Interviewer: The target is the divalent-cation tolerance protein CutA from Pirellulaceae: MKMNENNLETDELTILWTTVDSAETARRLSASLLQNRLAACVQIDSPVESHYSWEGQLKVEKEYRLIIKSRASLTAALTEHLEKHHPYDEPQILVTPVTAAAAGYTRWVNDQTR

The starting binder is an antibody Fv, numbered sequentially along each chain: VH: DVQLQESGPGLVKPSQSLSLTCSVTGYSRRQRVIDNWIRQFPGNKLEWMGYIRHHEKTNYNPSLKNRVSITRDTSKNQFFLKLNSVTAEDTARYYCTRQHGFTVYWGQGTLVTVSA VL: DIVMTQSQKFMSTSVGDRVSITCKASQNIYKELAWYQQKPGQSPKLLIYSGALRQTGVPDRFTGSGSGTDFTLTINNMKSEDLADYFCQQEYSDVLTFGAGTKLELK

Here is the predicted structure of the unmutated complex.
Amino acid sequence: MKMNENNLETDELTILWTTVDSAETARRLSASLLQNRLAACVQIDSPVESHYSWEGQLKVEKEYRLIIKSRASLTAALTEHLEKHHPYDEPQILVTPVTAAAAGYTRWVNDQTR
Amino acid sequence: DVQLQESGPGLVKPSQSLSLTCSVTGYSRRQRVIDNWIRQFPGNKLEWMGYIRHHEKTNYNPSLKNRVSITRDTSKNQFFLKLNSVTAEDTARYYCTRQHGFTVYWGQGTLVTVSA
Amino acid sequence: DIVMTQSQKFMSTSVGDRVSITCKASQNIYKELAWYQQKPGQSPKLLIYSGALRQTGVPDRFTGSGSGTDFTLTINNMKSEDLADYFCQQEYSDVLTFGAGTKLELK
């Protein structure tokens, strides 16, 4: 599939997803991302339950999800920032490309980031 | 509760290698950390020497001209500095640090003197 | 390497004063700057990270400001325990560098 050449990567949005084990950690990551203009907005969910299998046992853990709104061209810098500052040994760090967004919102995200 | 302690010889002869160990104690779960060596010269100048981080990635200060290596033994919660071909200019207080998230833990530092 | 310049090596001050310590980076580092305090015989202590965010346990009289290349650590209502060396450090590059330090002294 070939992208339209008028669809510049610096104008496209991305969402990064990660989880942490405390609200304080979520707030520190969010503040650092915003201060460094790596993200325009970070939403912190009410705690979620993470259900998974570990060593043959079903686990349930309470986590705080961060939903990070930024530009696609900042994905590498964002991921590196999370890799450096995430408290987990092997954290969930997922990138979701945004295929469409309202023009005003897209402009705002571009204005609020590097 | 996390504590770092540097250990190794305090006196090293010129042209030899300096080897230091940082021992980390306290309750440390599976954590993503960045482990650094930093030295402070007479006159208080601080110099970052290098790090070892997740997936054993390393980076070193180019000013050390490939004389430095940093390794880690996660099973013993230790990391190591080796500095080759030392001269009197390597006389300094050597600190180990561990960064977890935005928290940075420092050892007390150990004085290393390079003298004939 | 990114050069961090603290143009004032010494600053004289009095208890109760507002003190501003400056640091200049040789290139844009956005807000990827930390401030450390070091008292005699002690290891450096992180005060400010990400340019303006206060580390746990640091009094609110310490504030960090600036972005890009020009940064300031401000101590409001200076106290005798604040007499120390202060270092800026950038973390933007994979080669970390420190300023030469500013020593805060009583007038």

Where does it sit?

Designer: Against a helical face of the target, including Arg28, Ser32, Asn36 and Glu80 to His85, and the adjoining loop from His86 to Glu90. The heavy chain covers that loop and reaches onto the helices, while the light chain lies along Arg28 to Asn36 and meets Arg114. Every structure and outcome here is a prediction, with no binding measurements behind it.

Interviewer: What does heavy-chain G101V do, in CDR-H3?

Designer: It ranks better and becomes the incumbent. Valine keeps glycine's backbone hydrogen bond to target His85 and adds packing against Thr25 and Pro87. Filling that space with a compact nonpolar group probably outweighs the loss of heavy-chain Arg32's salt bridge to target Glu90 and heavy-chain His100's hydrogen bond to target Pro87.

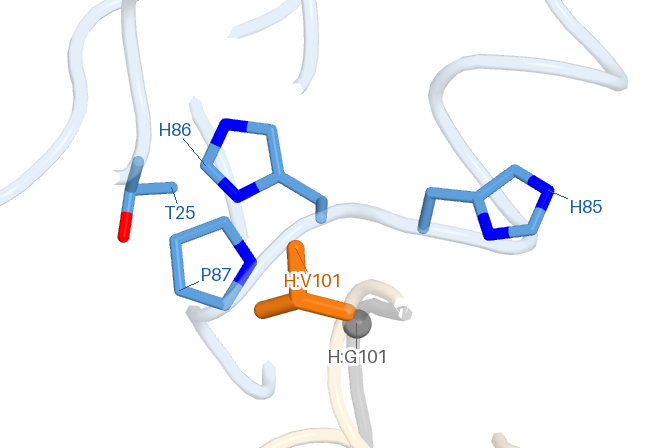
Heavy-chain G101V with target Thr25, His85 and Pro87, showing the old side chain gray, the new orange and the target's residues blue. These views use one predicted model apiece and draw its polar contacts as dashes; the description keeps to bonds found in a majority of the models.

Interviewer: And heavy-chain Q31I, in CDR-H1?

Designer: The ranking holds about level, so the incumbent stays. Glutamine and isoleucine both only graze target Pro87 and Asp89, apparently leaving a greasier side chain little to bury.

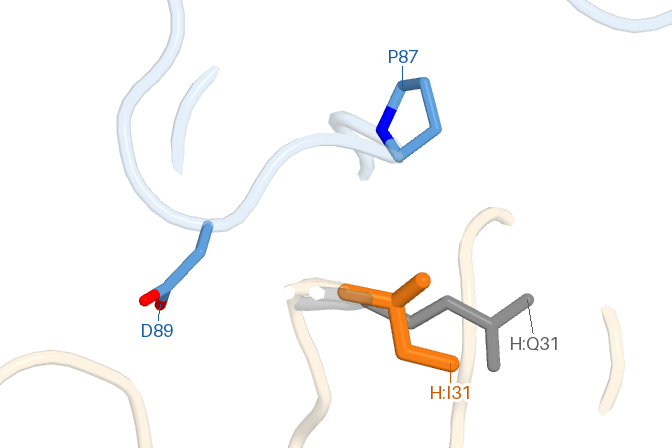
Heavy-chain Q31I beside target Pro87 and Asp89.

Interviewer: What about heavy-chain F102S, in CDR-H3?

Designer: It ranks far worse. Phenylalanine nestles among target Arg28, Leu29, Ser32 and His85, bridging two helices. With serine, the complex cannot be placed reliably. I infer that the ring is an anchor that a small polar group cannot replace.

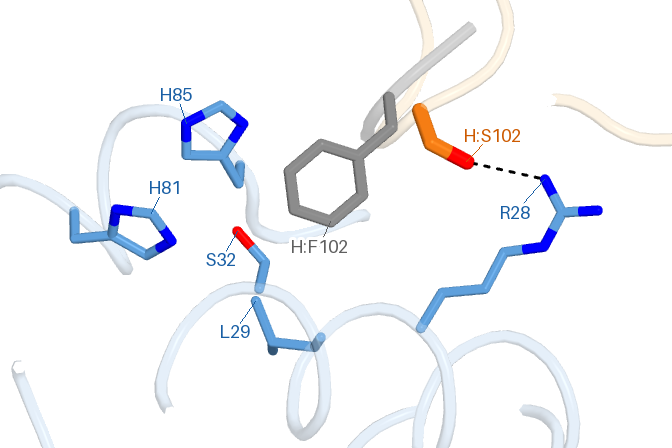
Heavy-chain F102S with target Arg28, Leu29, Ser32 and His85.

Interviewer: How does light-chain K31H+V95P fare?

Designer: About the same as the incumbent, which stays. In CDR-L1, lysine hydrogen-bonds to target Gln35 and, through its backbone, Asn36. Histidine instead bonds to the Gln35 backbone and rests against Asn36 and Arg37, seemingly an even trade. Position 95, in CDR-L3, has no lasting contact either way.

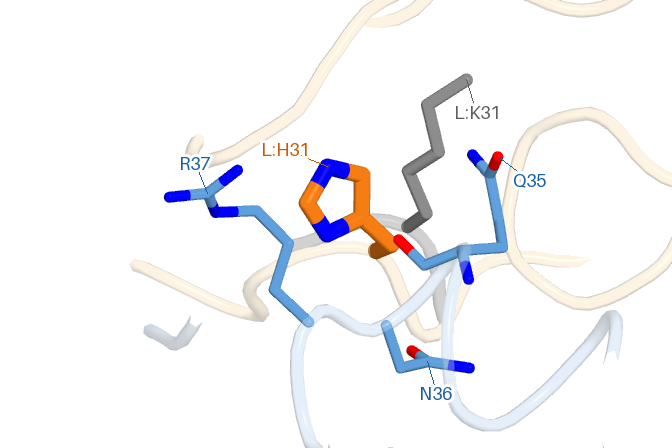
Light-chain K31H near target Gln35, Asn36 and Arg37.

Interviewer: And light-chain L53S+S93W?

Designer: The modelled interaction gets weaker. The CDR-L2 leucine lies across target Ala31, Ser32 and Gln35, whereas serine just brushes Gln35. Position 93, in CDR-L3, stays off the target even as tryptophan. Lost helix packing is a plausible cause, though the edits aren't separated.

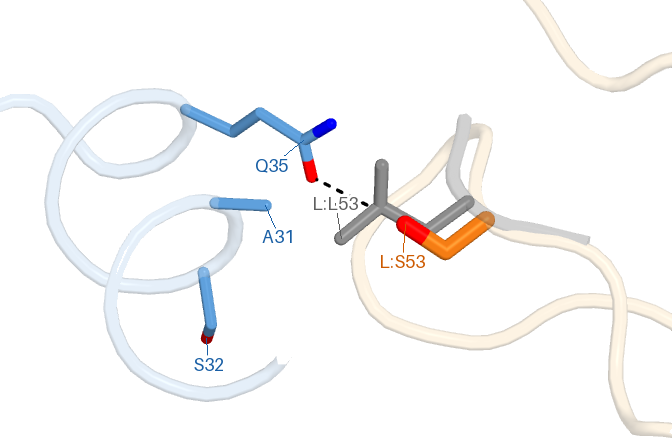
Light-chain L53S against target Ala31, Ser32 and Gln35.

Interviewer: What happens with light-chain Y30D, in CDR-L1?

Designer: This variant ranks far worse. Tyrosine packs against target Arg114, and aspartate forms a salt bridge with it instead. Contacts also shift further away, with heavy-chain Ile34 leaving target Lys84. An exposed charge pair pays for shedding water and may be a poor substitute for a broad ring.

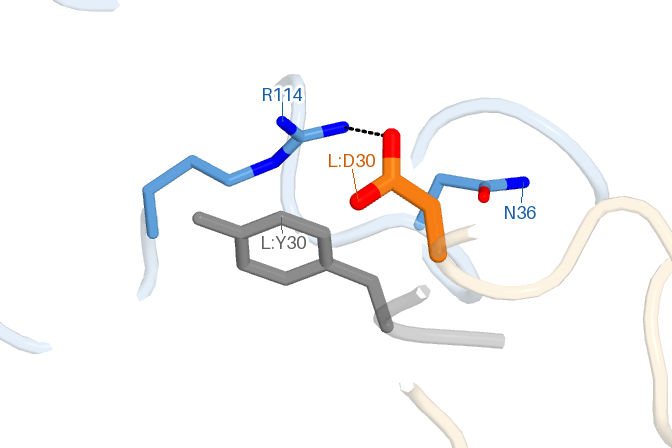
Light-chain Y30D with target Asn36 and Arg114.

Interviewer: Take heavy-chain R32S + light-chain L53F.

Designer: The modelled interaction gets much weaker. The CDR-H1 arginine forms a salt bridge with target Glu83, hydrogen-bonds to the backbone of Glu83, Tyr88 and Asp89, and packs along the loop. Serine retains only the backbone bond to Pro87 and contact with Tyr88. In the light chain, phenylalanine at 53 loses target Ser32, as does nearby Ser50. Either edit could be responsible.

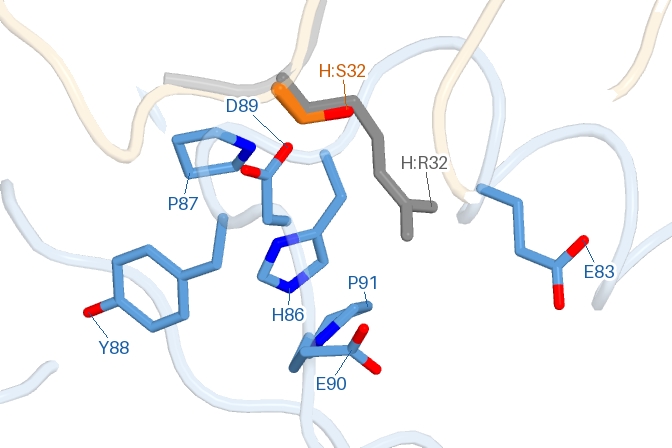
Heavy-chain R32S with target Glu83 and the loop from His86 to Pro91.

Interviewer: What of light-chain S50E+Y92P?

Designer: It ranks worse. At 50, in CDR-L2, glutamate keeps serine's hydrogen bond to target Ser32 and adds one to Asn36, but light-chain Leu53 slips off Ser32. At 92, in CDR-L3, tyrosine and proline both hardly reach the target. Crowding by glutamate or a loop strained by proline might matter, but the contacts don't settle it.

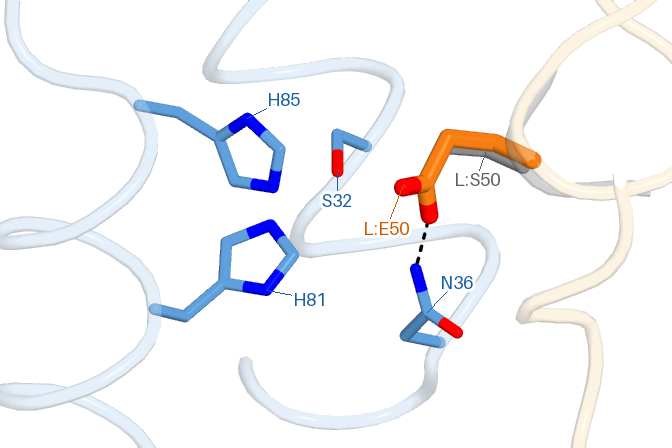
Light-chain S50E near target Ser32 and Asn36.

Interviewer: And heavy-chain R53K+V101G?

Designer: The modelled interaction weakens. In CDR-H2, lysine fails to keep arginine's salt bridge to target Glu80, while returning to glycine gives up the packing on Thr25 and Pro87. Valine's earlier gain suggests that its removal contributes.

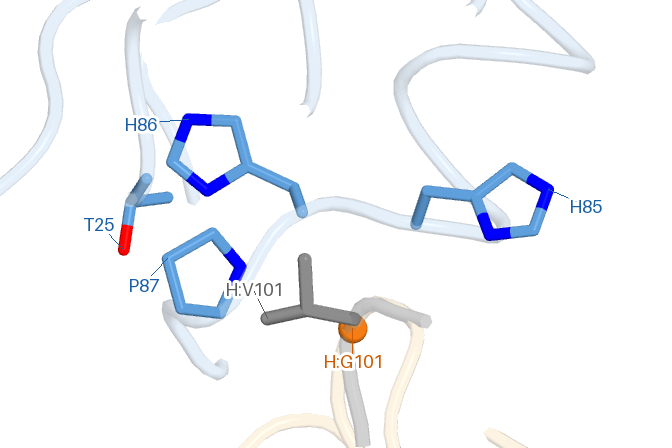
Heavy-chain V101G with target Thr25, His85 and Pro87.

Interviewer: How about heavy-chain I34T, in CDR-H1?

Designer: Its rank hardly moves, and the incumbent stands. Isoleucine leans on target Lys84, which threonine no longer reaches, and heavy-chain Gln99 loses its hydrogen bond to target His85. These contacts appear dispensable here.

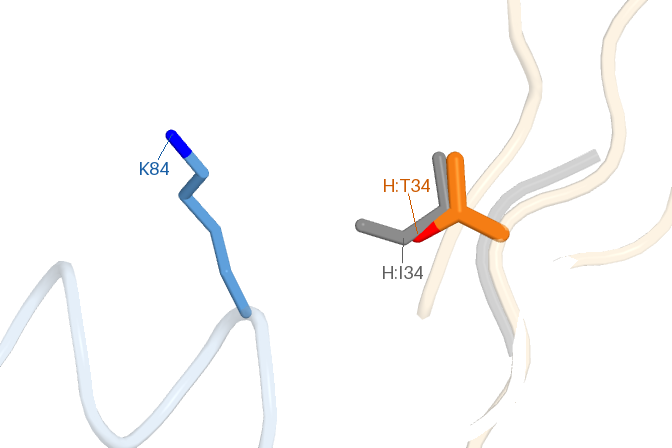
Heavy-chain I34T beside target Lys84.

Interviewer: What does heavy-chain R53K + light-chain Y92H do?

Designer: It ranks about the same and isn't kept. Lysine again loses target Glu80, histidine gives up tyrosine's faint touch on Lys84 and Arg114, and heavy-chain Arg32 loses its salt bridge to target Glu83. So those bridges look optional, which points to V101G as the likelier cost in R53K+V101G.

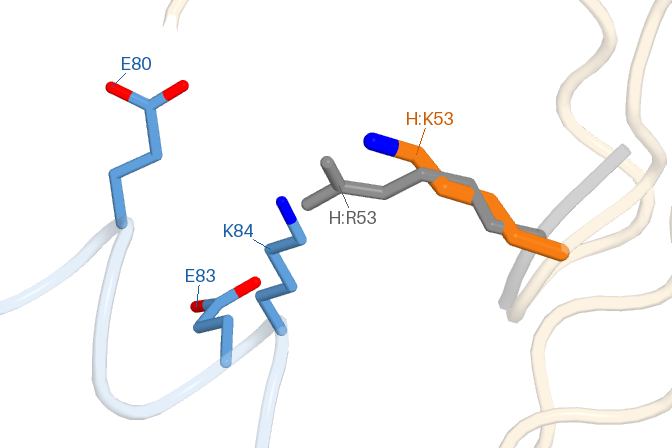
Heavy-chain R53K near target Glu80, Glu83 and Lys84.

Interviewer: And light-chain D94S, in CDR-L3?

Designer: The modelled interaction is essentially unchanged, so aspartate stays. It sits near the like charge of target Glu80, and serine removes that pairing without adding a contact. Water may already screen the repulsion.

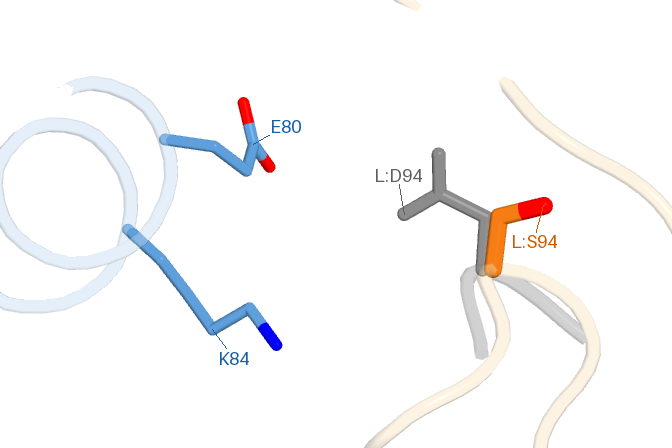
Light-chain D94S near target Glu80 and Lys84.

Interviewer: What about heavy-chain R32N+Q99L?

Designer: It ranks better, and both edits join G101V in the incumbent. Asparagine loses the Glu83 salt bridge but hydrogen-bonds to the target backbone at Glu83 and His86, keeps the Pro87 bond, and packs on Tyr88 and Asp89. In CDR-H3, leucine trades glutamine's hydrogen bond to target His85 for packing on Lys84. Heavy-chain His54 also moves from target Glu83 to Asp89 and Glu90. An amide suits exposed backbone, and leucine suits lysine's hydrocarbon stem, but neither edit can take the credit alone.

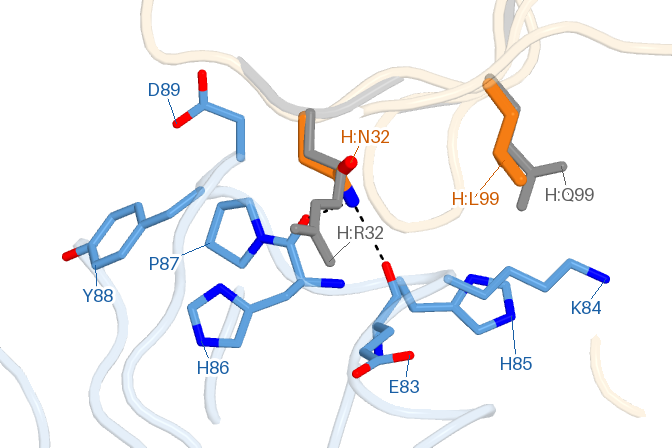
Heavy-chain R32N+Q99L with the target stretch from Glu83 to Asp89.

Interviewer: How does heavy-chain H54T+V101G compare?

Designer: Against the new incumbent it ranks worse. The CDR-H2 histidine packs on and hydrogen-bonds to target Asp89 and Glu90, while threonine scarcely reaches Asp89. Glycine again forfeits the packing on Thr25 and Pro87, so histidine's own share is unclear.

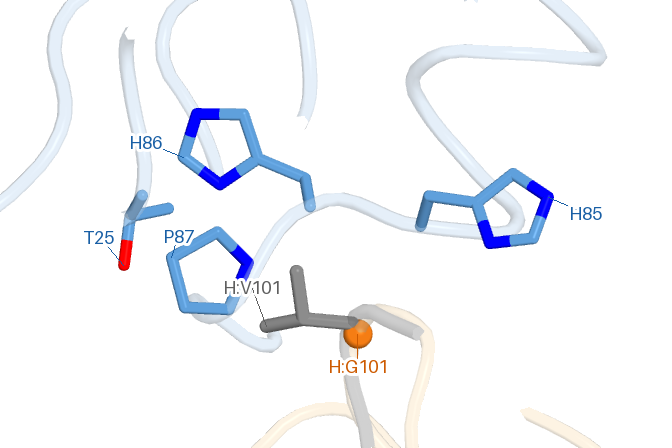
Heavy-chain V101G beside target Thr25, His85 and Pro87.

Interviewer: And heavy-chain R30G+Q31E, in CDR-H1?

Designer: The ranking stays about even, and neither is adopted. Position 30 bonds to target Asp89 backbone to backbone, which glycine can do too. Glutamate at 31 only skims Pro87 and Asp89, as glutamine does.

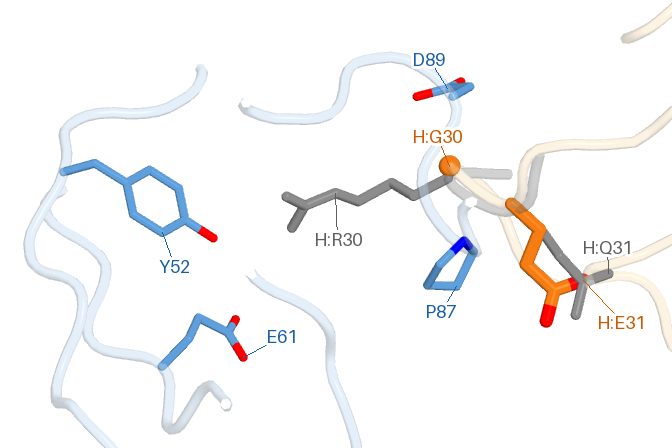
Heavy-chain R30G+Q31E near target Pro87 and Asp89.

Interviewer: What happens with heavy-chain L99V + light-chain Y49R?

Designer: The modelled interaction becomes far weaker. The shorter valine loses target Lys84. Framework Tyr49 hydrogen-bonds to target Arg28, and arginine replaces that bond with facing positive charges. Repulsion and lost packing could both contribute.

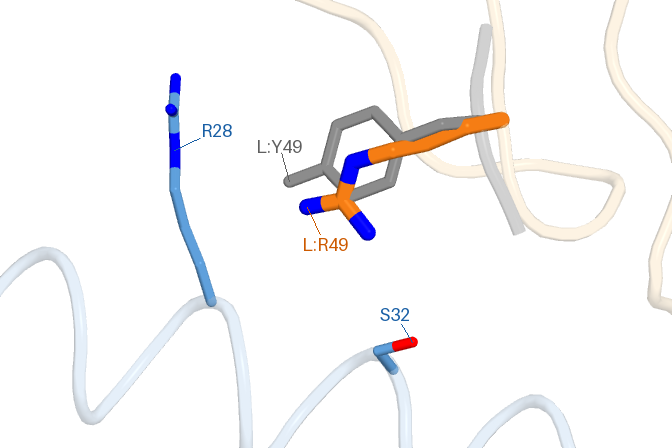
Light-chain Y49R with target Arg28 and Ser32.

Interviewer: How about light-chain Q55N+T56G, in CDR-L2?

Designer: It ranks alongside the incumbent without replacing it. Asparagine falls short of glutamine's hydrogen bond to target Arg28, and glycine drops threonine's glancing contact with Glu24. Both seem peripheral.

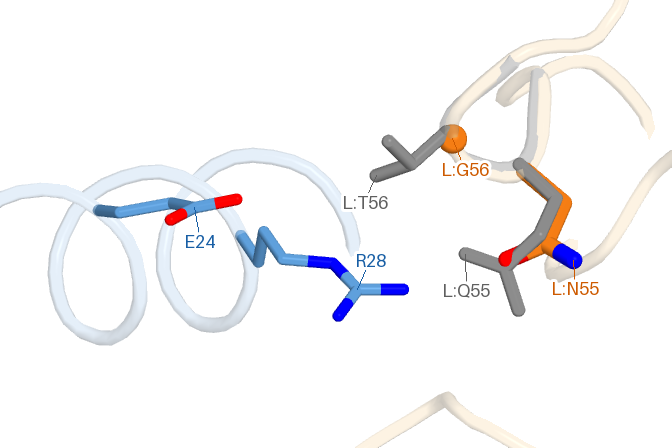
Light-chain Q55N+T56G near target Glu24 and Arg28.

Interviewer: And heavy-chain F102Y?

Designer: The modelled interaction stays about as strong, so phenylalanine remains. Tyrosine preserves the ring's packing and adds hydrogen bonds to target Ser32 and His81. These may merely repay the cost of burying a hydroxyl.

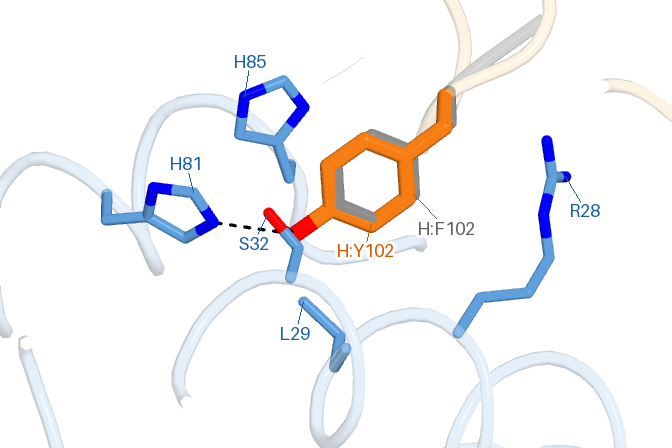
Heavy-chain F102Y among target Arg28, Leu29, Ser32, His81 and His85.

Interviewer: Which design comes out best overall?

Designer: The one carrying heavy-chain R32N+Q99L+G101V. It ranks far better than the start, with a confidently predicted interface.

Its sequence is: VH: DVQLQESGPGLVKPSQSLSLTCSVTGYSRRQNVIDNWIRQFPGNKLEWMGYIRHHEKTNYNPSLKNRVSITRDTSKNQFFLKLNSVTAEDTARYYCTRLHVFTVYWGQGTLVTVSA VL: DIVMTQSQKFMSTSVGDRVSITCKASQNIYKELAWYQQKPGQSPKLLIYSGALRQTGVPDRFTGSGSGTDFTLTINNMKSEDLADYFCQQEYSDVLTFGAGTKLELK

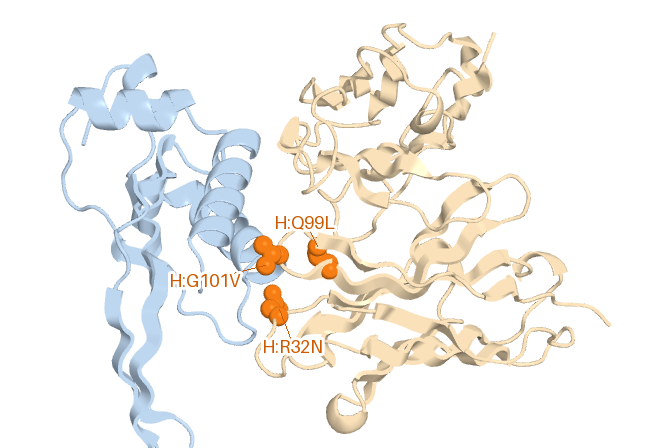
The whole final complex, with the target pale blue, the binder pale orange and side chains that differ from the start as orange spheres.

Interviewer: So what does this target want from a binder?

Designer: The predictions favor close packing on its helices. The clearest cases are an aromatic ring at heavy-chain 102, between target Leu29 and His85, valine at heavy-chain 101 against target Thr25 and Pro87, and tyrosine at light-chain 30 against target Arg114.

On the evidence of paired edits, they also favor heavy-chain Asn32 bonding to the target backbone together with heavy-chain Leu99 on target Lys84. More tentatively, they support heavy-chain His54 at the acidic loop and light-chain Tyr49, Ser50 and Leu53 along the helix from target Arg28 to Gln35.

They argue against shrinking the packing side chains at heavy-chain 101 and 102, trading light-chain Tyr30 for an acid and, probably, putting positive charge beside target Arg28. Edge positions such as heavy-chain 31 and light-chain 94 make little predicted difference, and an extra hydrogen bond or salt bridge is no guarantee of a stronger modelled interaction.